# Mutating a minibinder against a PqqD family protein

The target is a PqqD family protein from Desulfatirhabdium butyrativorans, and the binder is a 64-residue minibinder.

Target sequence: MLPFGRRRSATSPVMTRQQALSCVPVKVPSVQATRSESQTVVISYVEPLHPVLSAIRRTFGKAPEGRIRKLELDAMGTSVWDWIDGVATVADLAVRFTERYGVLRQEAELSVSQFLRELGKRGIILLQVPNPLKDPSHGHSE

Starting binder: GKEYRATVTLELNGKTYSAHVIYPPSDEYEYPPALSVQFTSKDGPLSKAEIRALLRKFLELMKQ

In silico complex, binder last:
């Protein structure tokens, strides 16, 4: 599997944008979330010193190493955070964002994806990659 | 940076599954830079119910 690349012409991404939209974001269990007085979410998480080593350590049940950090979400980020339930795909979240905020689908997909990117970089979420072979609900039951 | 991959074995109702864990390098990804997990079985594709149960088990491992 190849990593996502920054270059457009020479690098094949590990995951196309459409495939990434089909992933399911999942909150990492060690992360704590509270509410501020203004009803925004404040996330407490461990910022890893070595992101790859930290991810490996968590995968094998070891305590994360790093500094404790807090991230306060804005109102839109709080909404998306509240919608993350381990079932909704990134695309589902974008649709809901469109309905809630009245923006174009493409704008919602970019905004939700950027938000999830920031959470993922911090180790706050992971992505469950669907397996399209078992039940290829291609084009519905039609 | 290079991606890192690990395979973790999970058991669910006496059946064995694989969790393929991938962490892409932070500076070479287009979308989105997060730890990823994909579940597979030697016996073929997984149902949605199986994936949900496997995800629950995987998250329990991360708590330890």

The site centred on a target strand around L126–Q128 and a helix carrying R117 and K121. The binder's third strand paired with that strand, the preceding loop lay against the target helix, and the binder's own helix covered target V26–P29.

Nothing here was measured: every structure and outcome is a prediction. Each variant was built on, and compared with, the best design so far, called the baseline.

## E3D/Q38D/P45L

Binder E3 grazed target V14, P45 rested on target K134, and Q38 contacted target V129 while hydrogen-bonding to the backbone of P130. With these mutations, predicted affinity fell, and the baseline stayed. D38 kept V129 but lost the hydrogen bond, perhaps because aspartate is shorter and its side chain cannot donate one.

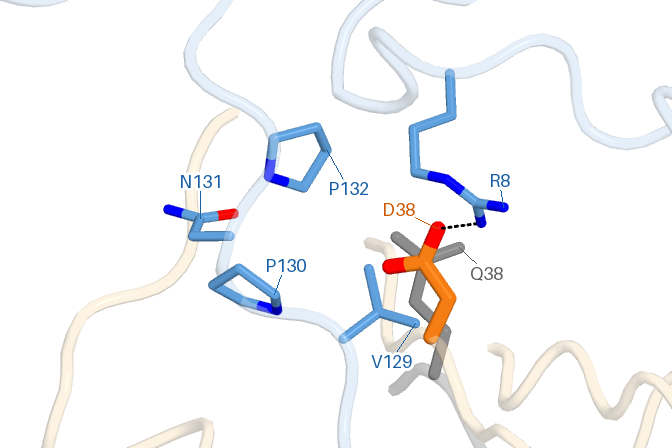
Q38D near target V129 and P130, with the old side chain gray, the new one orange and target residues blue. In every panel, a dashed line is a polar contact in that particular model; a bond that most other predictions lack is treated as absent in the text.

## P24R/E30P

Binder P24 had no steady contact, and the backbone of E30 hydrogen-bonded to target R117. Relative to the baseline, the pair strengthened the predicted association and was carried forward. The pose shifted: P30 lay against target L110, R24 and S26 made backbone hydrogen bonds to target R117, and Y23 reached target K121. Proline plausibly suits a leucine neighbour better than glutamate does, though neither mutation was tested alone.

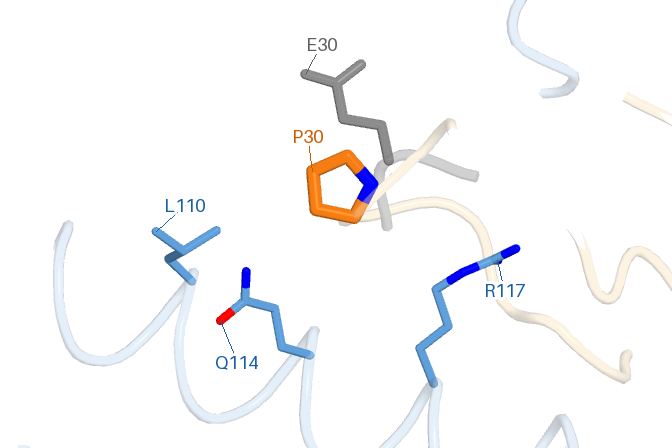
E30P near target L110, Q114 and R117, with the old binder laid onto the new pose.

## Y31M/L55K

Binder Y31 lay against target R17 and S113, and L55 against target V26. This variant was predicted to underperform the baseline badly and was dropped. No reliable pose emerged. Losing the aromatic ring or putting a charge against valine could each be responsible.

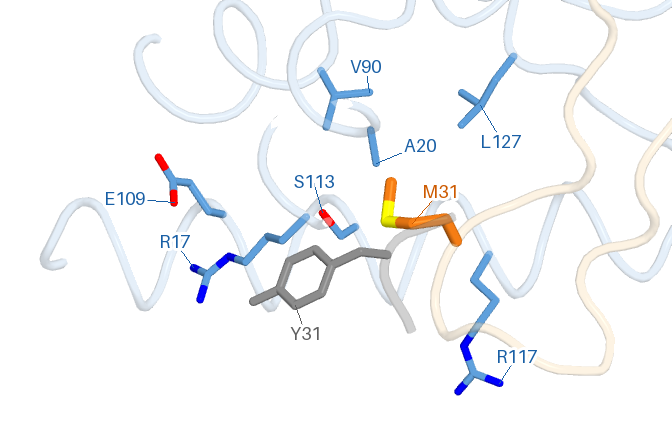
Y31M near target R17 and S113.

## Y4W/L35I/Q38I

Binder Y4 touched target H50, Q38 touched target V129, and L35 contacted target G120 and L126 while pairing with the backbone of L127. According to the prediction, this variant bound much like the baseline, which stayed. W4 met target L53, and both isoleucines kept their predecessors' contacts, suggesting that similarly sized hydrophobic replacements fit these strand positions.

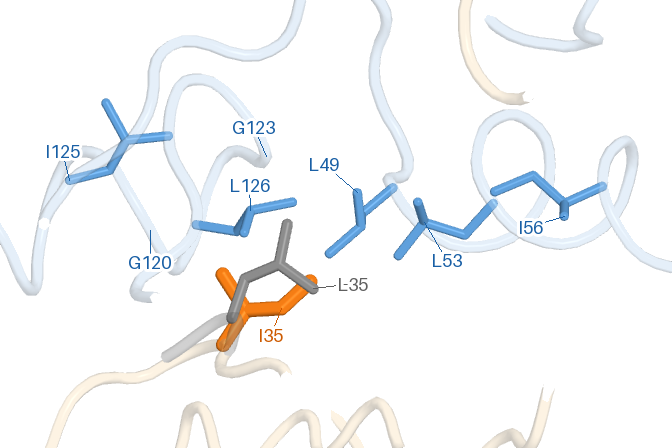
L35I near target G120 and L126.

## P32R/A34K/F39T

The backbone of binder P32 hydrogen-bonded to target R117, A34 nestled against target R117, G120 and K121, and F39 covered target Q128. The mutated sequence was predicted to bind far more loosely and was discarded. Its placement was uncertain. Added positive charges may have been repelled by the basic helix, but the aromatic ring at 39 was lost too.

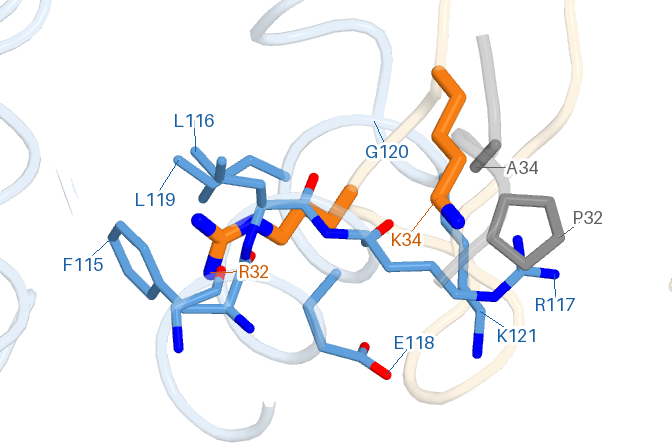
A34K and P32R near target R117 and K121, with the variant laid onto the earlier pose.

## V37I/K48Y

Binder V37 paired with the backbones of target L127 and V129 and contacted L126 and Q128; K48 only brushed target E142. Together, the mutations severely impaired predicted binding and were not kept. The complex had no dependable pose. Since K48 was peripheral, the extra carbon at 37 is the likelier cause, possibly crowding the paired strands.

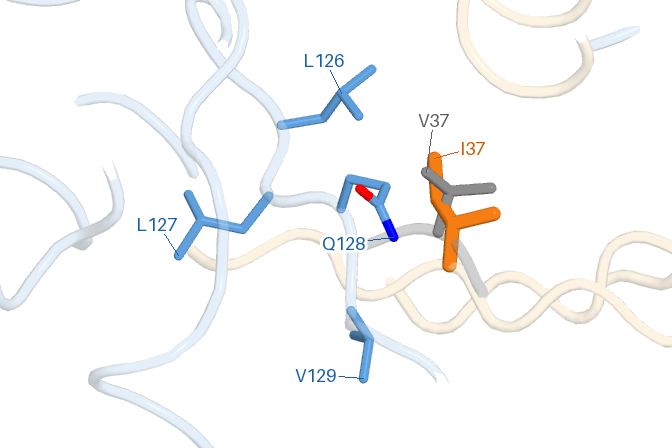
V37I near target L126–V129, with the variant laid onto the earlier pose.

## Y23E/L55R

Binder Y23 leaned on target K121 and hydrogen-bonded to its backbone, while L55 contacted target V26. When these mutations went in, predicted affinity dropped steeply, so the baseline stood. No convincing pose remained. Glutamate might seem a good partner for lysine, but it lacks tyrosine's ring and hydroxyl, and arginine again put a charge beside target V26.

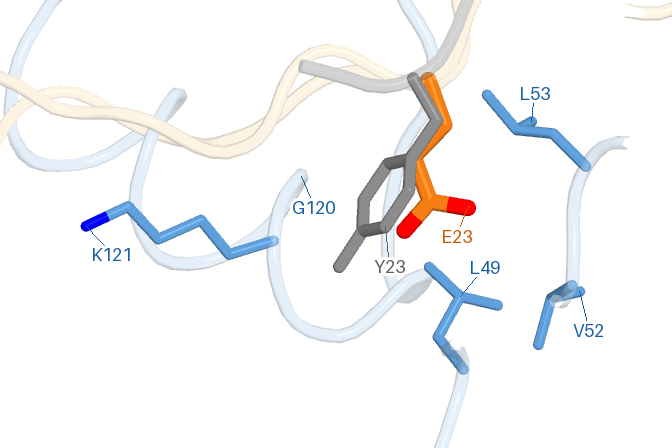
Y23E near target V52 and K121, with the variant laid onto the earlier pose.

## Y31R/A34S/L35V

Binder Y31 contacted target R17 and S113, A34 sat against the target helix at R117–K121, and L35 met target G120 and L126. The trio greatly weakened the modelled association and was set aside. The binder could not be placed reliably. Arginine may be repelled by target R17, and valine may be too short to replace leucine.

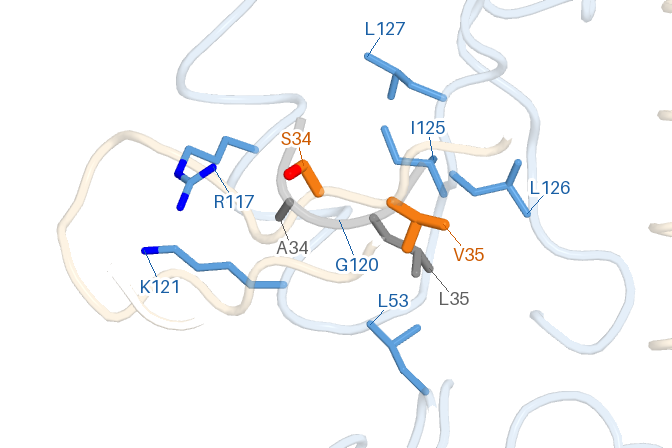
L35V and A34S near target G120, K121 and L126.

## R5E/L59E

Binder R5 had no steady partner, and L59 covered target V26 and P29. In the prediction, this variant performed like the baseline and did not replace it. E5 stayed clear of the target, while E59 kept P29 but lost V26. Position 59 may be exposed enough to accommodate a charge.

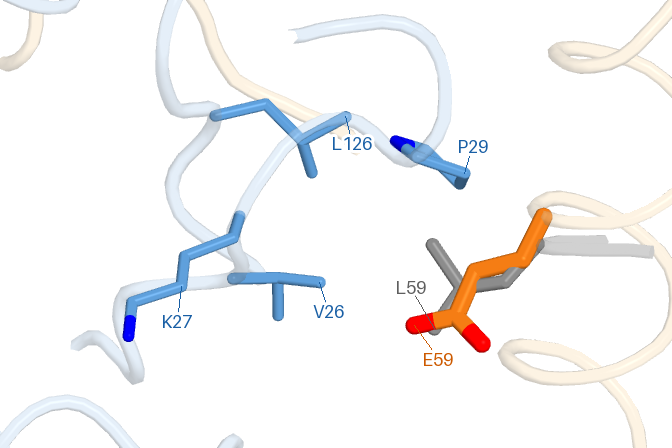
L59E near target V26 and P29.

## Y23P/Q38D

Binder Y23 held target K121 through packing and a hydrogen bond, and Q38 touched target V129. The variant was predicted to bind far worse than the baseline and was rejected. It had no trustworthy pose. Proline removes the ring and hydroxyl and can disrupt a strand, although Q38D had also appeared in an earlier weakened variant.

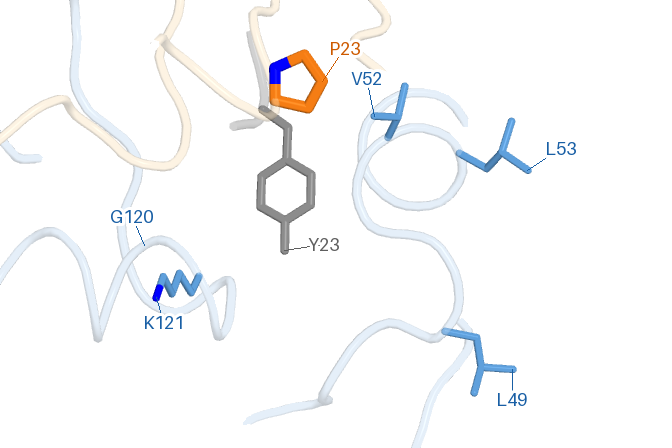
Y23P near target V52 and K121.

## Y23M/S26I/L61V

Binder Y23 engaged target K121, the backbone of S26 bonded to target R117, and L61 grazed target F60. This sequence bound much more loosely in the model and was not retained. M23 lay against target A55 and I56 instead, I26 had no steady contact, and V61 remained marginal. Losing both links to the target helix probably mattered, and hydrophobic contact elsewhere did not compensate.

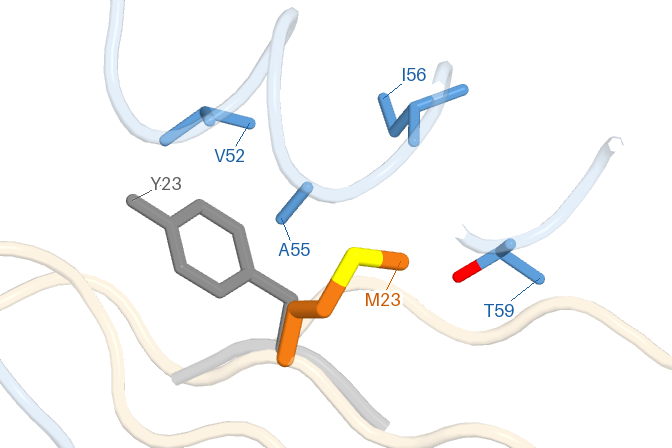
Y23M near target A55 and I56, with the old binder laid onto the new pose.

## P25E/V37T/M62S

Binder P25 brushed target R117 and K121, V37 contacted target L126 and Q128, and M62 covered target V28, P29 and L126. These mutations impaired predicted binding, leaving the baseline in place. E25 had no steady contact, T37 kept the strand pairing but lost its packing, and S62 made only a backbone hydrogen bond to target R58. Stripping hydrophobic cover from target L126 may explain the decline.

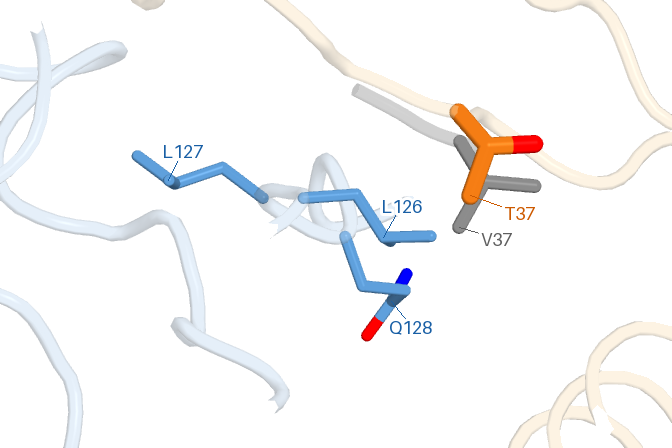
V37T near target L126, L127 and Q128.

## A34S/M62E

Binder A34 sat against target R117, G120 and K121, and M62 against target V28, P29 and L126. With both replaced, predicted affinity held about level, and the baseline stayed. S34 hydrogen-bonded to the backbones of target R117 and K121, while E62 kept V28 and bonded to target S30. New polar contacts may have offset lost packing. A34S therefore seems an unlikely sole cause of the Y31R/A34S/L35V result.

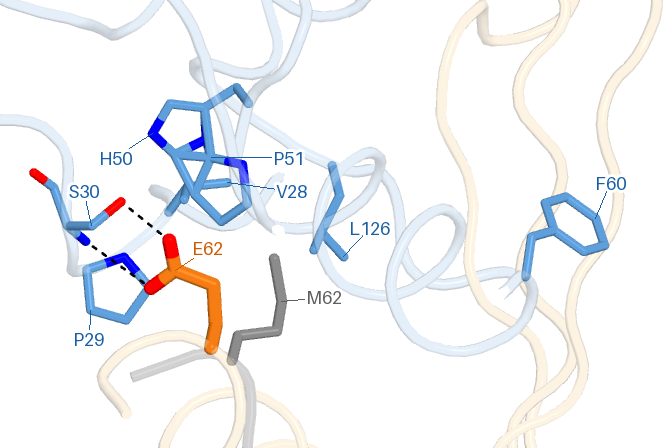
M62E near target V28 and S30.

## E28K/A34Q/L35V

Binder E28 had no steady contact, A34 met target R117, G120 and K121, and L35 met target G120 and L126. Relative to the baseline, the predicted association weakened sharply, and the variant was dropped. The pose shifted, Q34 retained only K121, V35 lost G120, and binder Y23 released target K121. The loop and strand apparently fitted less closely against the helix, though no single mutation can be blamed.

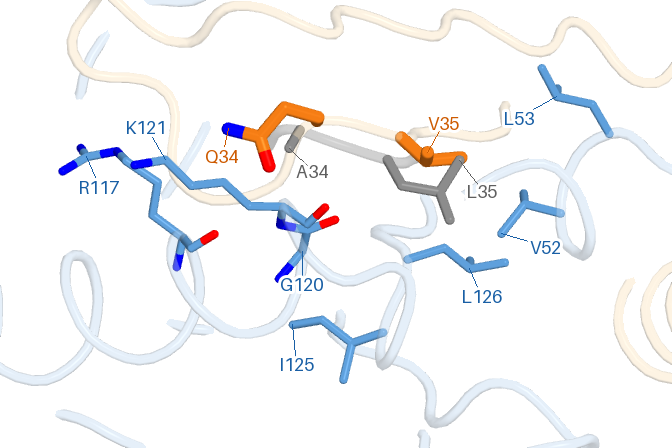
L35V and A34Q near target G120, K121 and L126.

## I22V/A34Q

Binder I22 made no steady target contact, whereas A34 lay against target R117, G120 and K121. The variant fell far below the baseline in predicted binding and was discarded. Its pose was unresolved. Glutamine at 34 is the common suspect with the previous variant, although I22V could have affected the binder's fold.

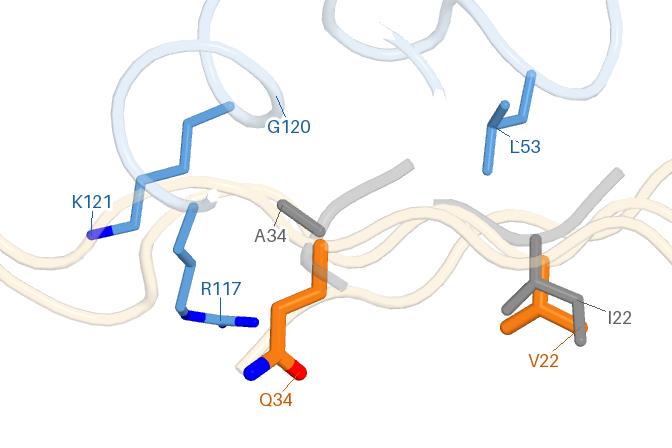
A34Q and I22V near target R117 and K121, with the variant laid onto the earlier pose.

## R24S/M62F

The backbone of binder R24 bonded to target R117, and M62 covered target V28, P29 and L126. According to the prediction, binding was essentially unchanged, so the baseline remained. S24 kept the backbone bond, suggesting that the arginine side chain was dispensable. F62 still covered target V28 and L126.

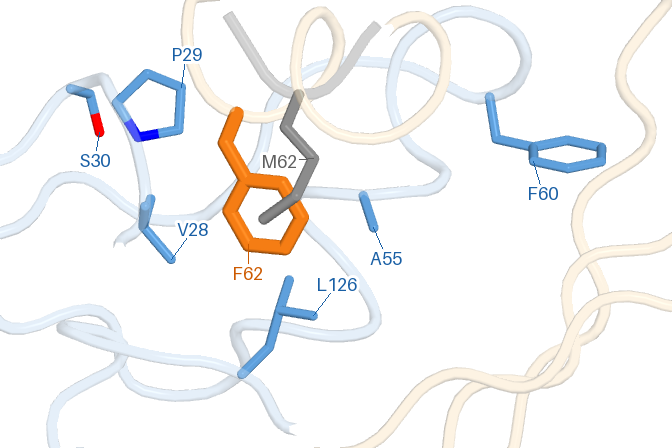
M62F near target V28 and L126.

## N13G/P32G/I51T

Binder N13 had no steady contact, the backbone of P32 bonded to target R117, and I51 touched target Q128. This sequence was predicted to bind more tightly and became the baseline. G13 stayed clear, G32 kept the bond, and T51 only grazed Q128. In a shifted pose, binder D27 replaced S26 as a backbone partner of target R117, Y29 bonded to the backbone of target R17, and Y31 reached target E109. Glycine may have let the loop settle, but its effect was not isolated.

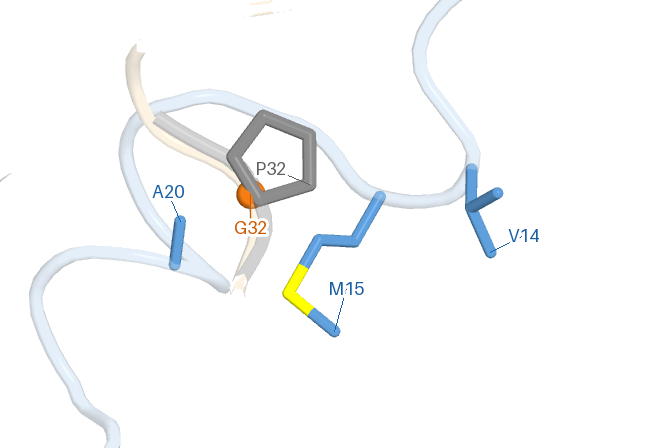
P32G near target V14, M15 and A20.

## E28L/A34R/M62Y

Binder E28 lacked a steady partner, A34 contacted target R117, G120 and K121, and M62 covered target V28 and L126. The mutations had no clear effect on predicted binding and were not adopted. The pose shifted, L28 grazed target R117, and Y62 added target P29. R34 formed a salt bridge with target E118 but sat near the like-charged R117, so attraction and repulsion may have cancelled. Size alone evidently did not exclude a residue from position 34.

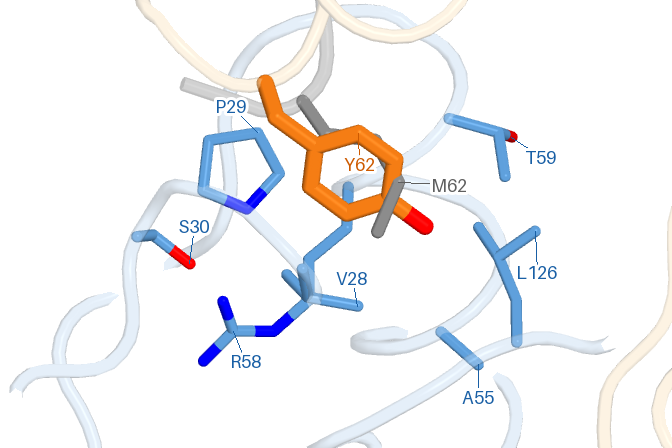
M62Y near target V28, P29 and L126.

## The resulting design

The overall best carried N13G/P24R/E30P/P32G/I51T. It was predicted to bind far better than the starting binder, with a confidently modelled interface.

Final binder: GKEYRATVTLELGGKTYSAHVIYRPSDEYPYGPALSVQFTSKDGPLSKAETRALLRKFLELMKQ

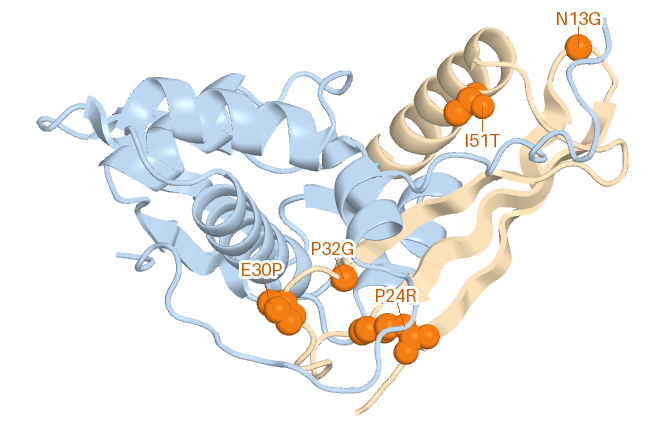
The final complex, with the target pale blue, the binder pale orange and side chains differing from the start as orange spheres.

## What this target wants

The predictions favor a binder strand paired with target L127 and V129, with leucine or isoleucine at binder 35 and valine at 37 packing on target L126. They favor tyrosine at binder 23 against target K121, tyrosine at 31 against target R17 and S113, and leucine at 55 against target V26. The binder loop did best with proline at 30 beside target L110, glycine at 32, and backbone hydrogen bonds to target R117.

Binder positions 24, 59 and 62 appeared more forgiving, and alanine, serine or arginine could occupy 34. The predictions argue against replacing binder Y23, Y31 or V37, and against a positive charge at 55, glutamine at 34, valine at 35 or aspartate at 38. Each of these warnings rests on mutations made in combination.